User: A histidine sits near the start of a helix in my target, a glycosyltransferase family 2 protein from Paenibacillus larvae. I have an antibody Fv aimed at that patch.

Target: MEHPLVSVVIPAYNRPHTLKIAIDSVLEQTYPNIEIIICDDSSNNEVQQMLEAAYLQSYPQIKYHKNEKNLFLENWHKCFGLASGEYINYLMDDDVFHKEKISKMLYFLTK

Starting Fv: VH: EVQLVESGGGLVQPGGSLRLSCAASGFDINNYPVHWVRQAPGKGLEWVGWIFAGGDRTDYADSVKGRFTISADTSKNTAYLQMNSLRAEDTAVYYCAREFAPFDYWGQGTLVTVSS VL: DIQMTQSPSSLSASVGDRVTITCRASQDIKKLLAWYQQKPGKAPKLLIYSASTLASGVPSRFSGSGSGTDFTLTISSLQPEDFATYYCQQQTPTSSTFGQGTKVEIK

How do they meet?

Advisor: The heavy chain (HC) covers that histidine, H17, and reaches I21, E46 and M50. The light chain (LC) lies against A53, A54, S58 and Y59. Numbering is sequential along each chain, and residues without an HC or LC label are the target's. Every structure and binding effect here is a model's prediction, untested by experiment.

User: What does Y to H at LC position 49 do?

Advisor: It underperforms by a wide margin in silico. This framework tyrosine rests against A53, and with histidine the model cannot place the antibody reliably. The smaller, more polar ring may cover alanine's methyl group poorly. The starting Fv remains the working design.

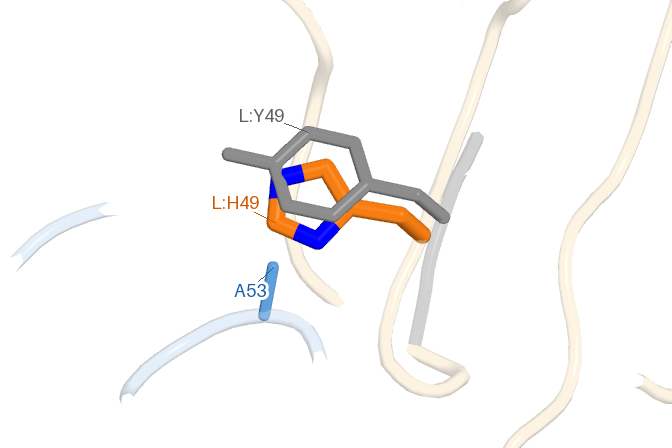
Y to H at LC position 49 beside A53, with the old side chain gray, the new one orange and target residues blue. Only one of the repeated predictions is pictured each time, with dashes for its possible hydrogen bonds; the text goes by what most predictions agree on, which may be fewer bonds.

User: And Q to Y at LC position 91?

Advisor: That is predicted to bind more tightly and becomes the working design. In CDR-L3, glutamine only grazes A53, whereas tyrosine hydrogen-bonds to its backbone. The longer reach of the hydroxyl probably makes the difference. HC F100 also shifts from M50 toward A53.

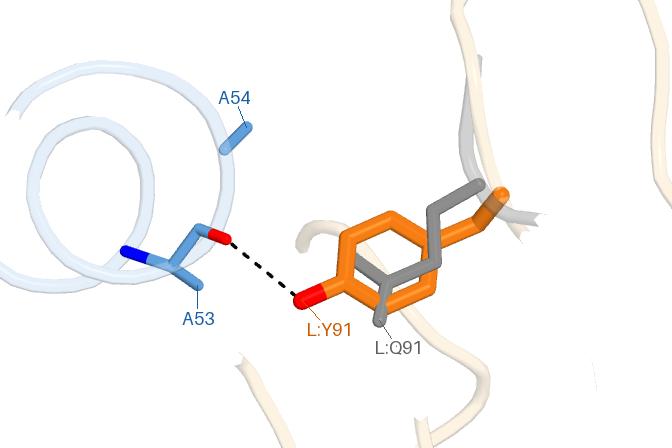
Q to Y at LC position 91, with A53 and A54.

User: Suppose a trial combines Y to F at HC position 32, P to V at HC position 102 and T to K at LC position 53?

Advisor: The result is a better predicted binder, and all three carry forward. HC F32, lacking the hydroxyl, gives up a hydrogen bond to E46. HC V102 loses proline's faint touch on A53, and LC K53 skims Q57 as threonine does. Meanwhile HC F100 leaves A53 to settle against P16, E46 and M50. That repacking may help, but no single change can take the credit.

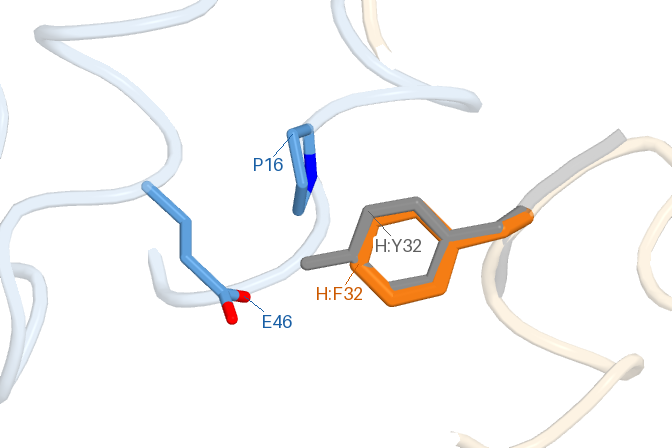
Y to F at HC position 32, with P16 and E46.

User: What about A to G at HC position 101?

Advisor: It is predicted to bind far more weakly and is dropped. Either residue lightly brushes M50, A53 and A54, and HC E99 even gains a salt bridge to K20, so the contacts don't explain the loss. Glycine might loosen CDR-H3 in this particular design.

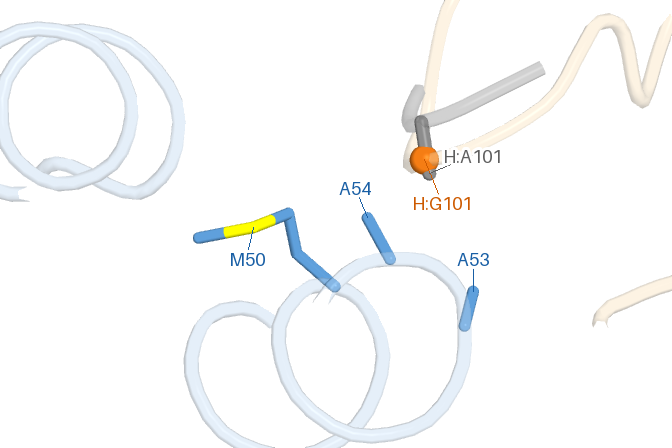
A to G at HC position 101, with M50, A53 and A54.

User: How does P to D at HC position 33 fare?

Advisor: It makes a much poorer predicted binder, so proline stays. Aspartate keeps this CDR-H1 contact with H17 and adds a hydrogen bond, but HC R57 loses I21 and HC F100 loses Q49. One hydrogen bond may not repay burying a charge and giving up proline's rigidity.

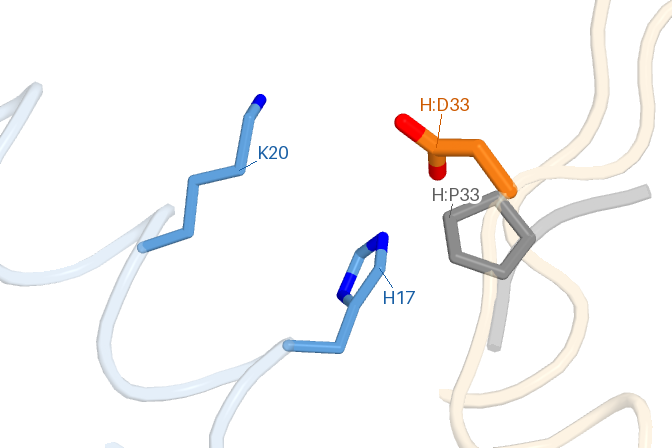
P to D at HC position 33, with H17 and K20.

User: Take N to E at position 31, F to P at position 52 and R to Y at position 57, all in the HC.

Advisor: Together they underperform in silico and are set aside. HC position 31 barely reaches H17 either way. In CDR-H2, HC F52 spreads over H17, T18 and I21, while proline just grazes I21, and HC Y57 loses arginine's contact there. Reduced nonpolar coverage is a plausible cause, although HC F32 and HC F100 pick up H17.

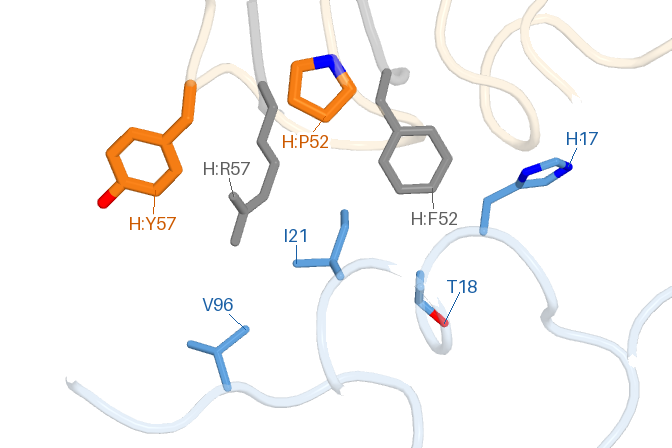
F to P at HC position 52 and R to Y at HC position 57, with H17, T18, I21 and V96.

User: What happens with K to E at LC position 30?

Advisor: The variant is predicted to bind much more weakly, so lysine remains. In CDR-L1, it lies along S58 and Y59, whereas glutamate keeps only S58. The shorter side chain covers less, and its negative charge may suit this rather acidic target poorly.

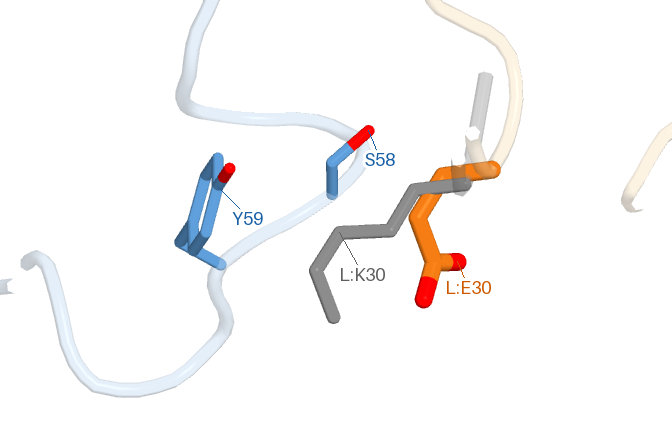
K to E at LC position 30, with S58 and Y59.

User: And P to V at HC position 33 with L to W at LC position 32?

Advisor: This pair underperforms badly in silico and is not kept. HC P33 sits against H17 and LC L32 against A54 and Y59, but the variant has no dependable binding pose. Tryptophan could be too bulky, or valine could reshape CDR-H1; the trial cannot separate them.

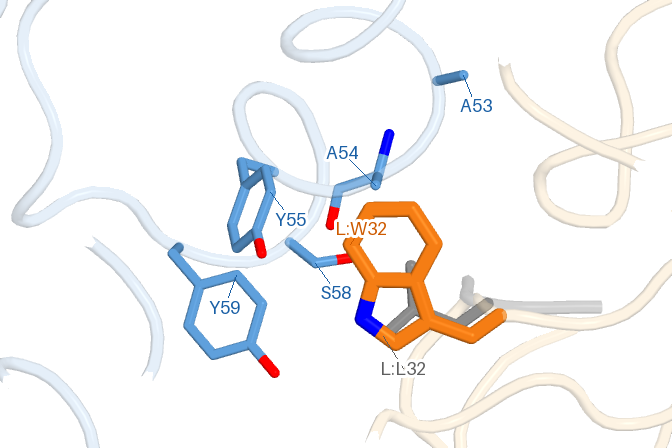
L to W at LC position 32, overlaid on the earlier design's pose, with A53, A54, Y55, S58 and Y59.

User: How about F to N at HC position 52, K to R at LC position 31 and Y to F at LC position 91?

Advisor: That is a far poorer predicted binder, and the working design stands. The original residues cover H17, T18 and I21, bond to S58 through a backbone hydrogen bond, and bond to A53, respectively. The variant's placement is too uncertain to read contacts. Losing the HC ring or the LC hydroxyl could each be costly.

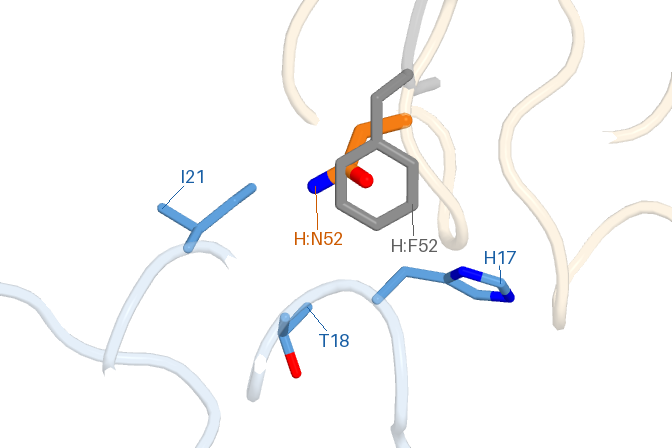
F to N at HC position 52, with H17, T18 and I21.

User: What of G to N at HC position 55 with F to L at HC position 100?

Advisor: The pair outperforms the working design in silico and replaces it. HC N55 adds a light touch on I21, and HC L100 retains phenylalanine's contacts with P16, E46, Q49 and M50. HC F32 now nestles against P16 and E46, and HC R98 forms a salt bridge with E46, though some packing on I21, A54 and Y59 goes. The smaller leucine may let its neighbors approach, but neither change is tested alone.

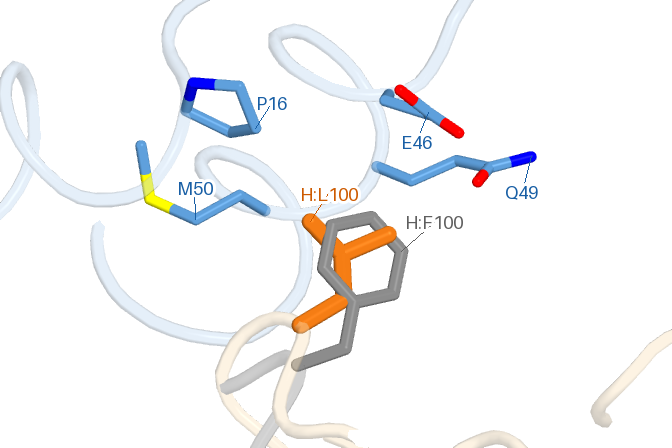
F to L at HC position 100, with P16, E46, Q49 and M50.

User: In the LC, what about K to I at position 30, Y to N at position 91 and P to H at position 93?

Advisor: The combination is predicted to bind more weakly and is discarded. LC I30 keeps S58 and Y59, and LC H93 goes beyond proline's contact with D24, hydrogen-bonding to K20, D24 and Y59. However, LC N91 no longer reaches A53, LC K31 loses its bond to S58, and HC F52 slips off I21. Those losses seem to outweigh the new bonds.

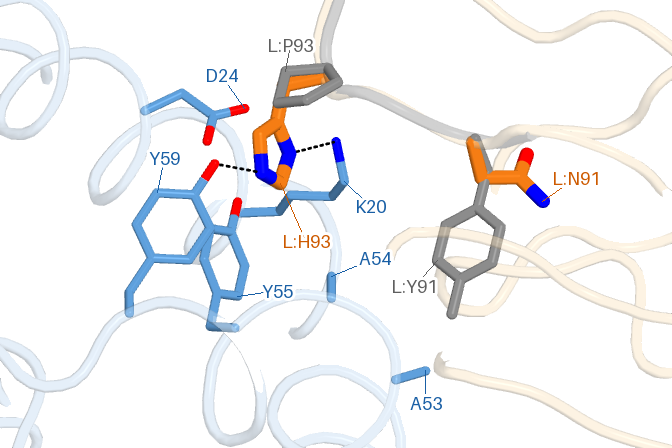
P to H at LC position 93 and Y to N at LC position 91, with K20, D24, A53, A54, Y55 and Y59.

User: And A to G at HC position 101, F to L at HC position 103 and T to R at LC position 92?

Advisor: Predicted binding is about the same, so none is adopted. HC G101 weakens alanine's contact with M50, and the other two positions make no lasting target contact. The HC R98 salt bridge disappears while one forms between LC K53 and E52. Glycine's earlier penalty thus appears to depend on the surrounding sequence.

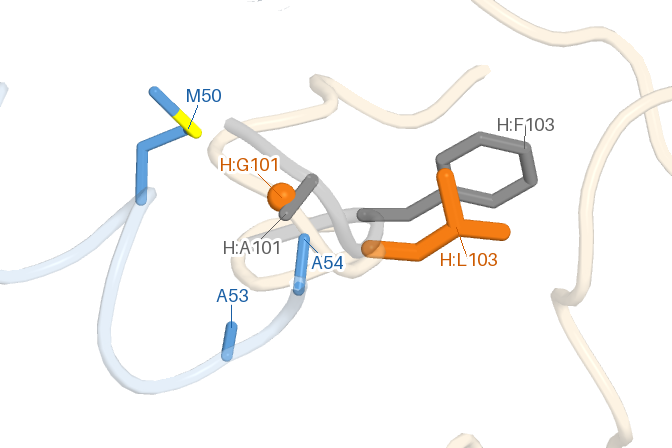
A to G at HC position 101 and F to L at HC position 103, with M50, A53 and A54.

User: What does F to L at HC position 103 do alone?

Advisor: It performs on a par with the working design in silico and is left out. Neither side chain engages the target. LC P93 loses D24 here, as in the previous trial, which suggests that contact is dispensable.

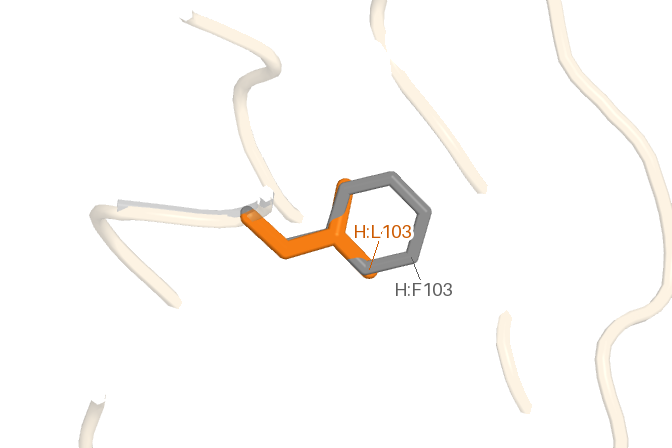
F to L at HC position 103, with no target residue close enough to draw.

User: And R to L at HC position 98?

Advisor: It is predicted to bind far more weakly, so arginine stays. Leucine cannot form the salt bridge with E46, and HC L100 also loses Q49. Since an earlier variant loses that bridge without penalty, arginine may also support CDR-H3 from its base.

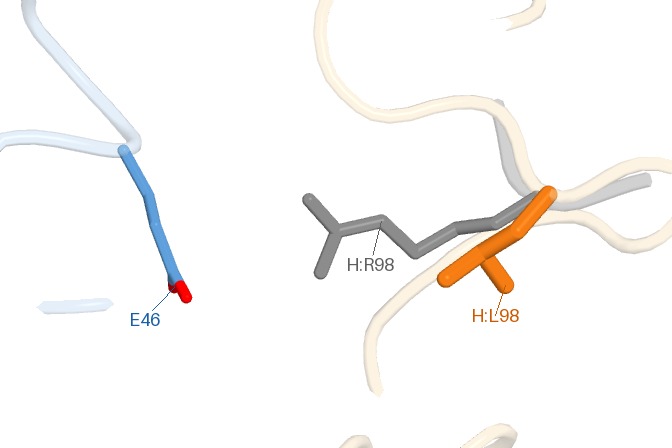
R to L at HC position 98, with E46.

User: What about S to Q at LC position 50 with Y to L at LC position 91?

Advisor: They give a much poorer predicted binder and are not retained. LC Q50 trades serine's contact with A53 for Q57 and a hydrogen bond to S58, while LC L91 loses A53 altogether. LC K30 and LC K31 also let go of S58. The longer glutamine may displace them, compounding the loss of tyrosine.

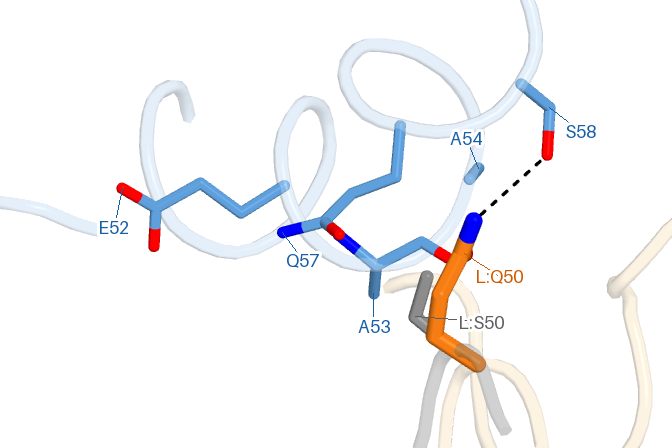
S to Q at LC position 50, with E52, A53, A54, Q57 and S58.

User: Which design comes out best overall?

Advisor: The one with HC F32, HC N55, HC L100, HC V102, LC K53 and LC Y91. It far outperforms the start in silico, with a confidently modelled interface.

Its sequence: VH: EVQLVESGGGLVQPGGSLRLSCAASGFDINNFPVHWVRQAPGKGLEWVGWIFAGNDRTDYADSVKGRFTISADTSKNTAYLQMNSLRAEDTAVYYCARELAVFDYWGQGTLVTVSS VL: DIQMTQSPSSLSASVGDRVTITCRASQDIKKLLAWYQQKPGKAPKLLIYSASKLASGVPSRFSGSGSGTDFTLTISSLQPEDFATYYCQQYTPTSSTFGQGTKVEIK

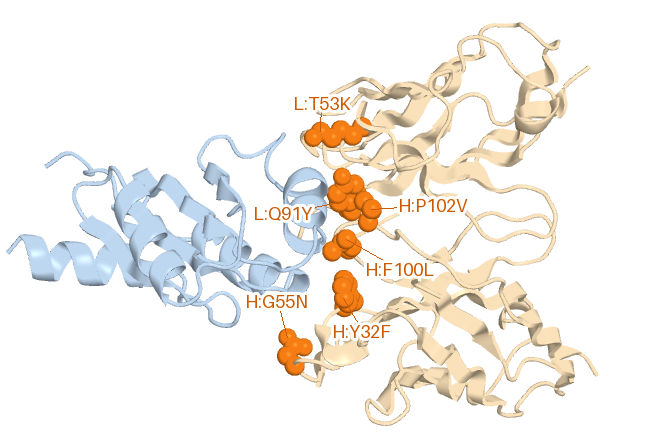
The whole final complex, with the target pale blue, the binder pale orange and side chains that differ from the start as orange spheres.

User: So what does this target want from a binder?

Advisor: The predictions favor nonpolar coverage of its helices, secured by a few polar bonds. Around A53, they favor tyrosines at LC positions 49 and 91, the latter bonding to the target backbone. Near E46, they favor arginine at HC position 98, with HC F32 and HC L100 packed alongside. H17 and I21 suit HC P33 and the ring of HC F52, while S58 and Y59 suit LC K30.

They disfavor acidic residues at HC position 33 and LC position 30, and make glycine at HC position 101 a risk. Larger side chains at LC positions 32 and 50 and smaller ones at HC position 52 look unpromising, though they appear only in combinations. Extra hydrogen bonds are not predicted to help when they come at the expense of established packing.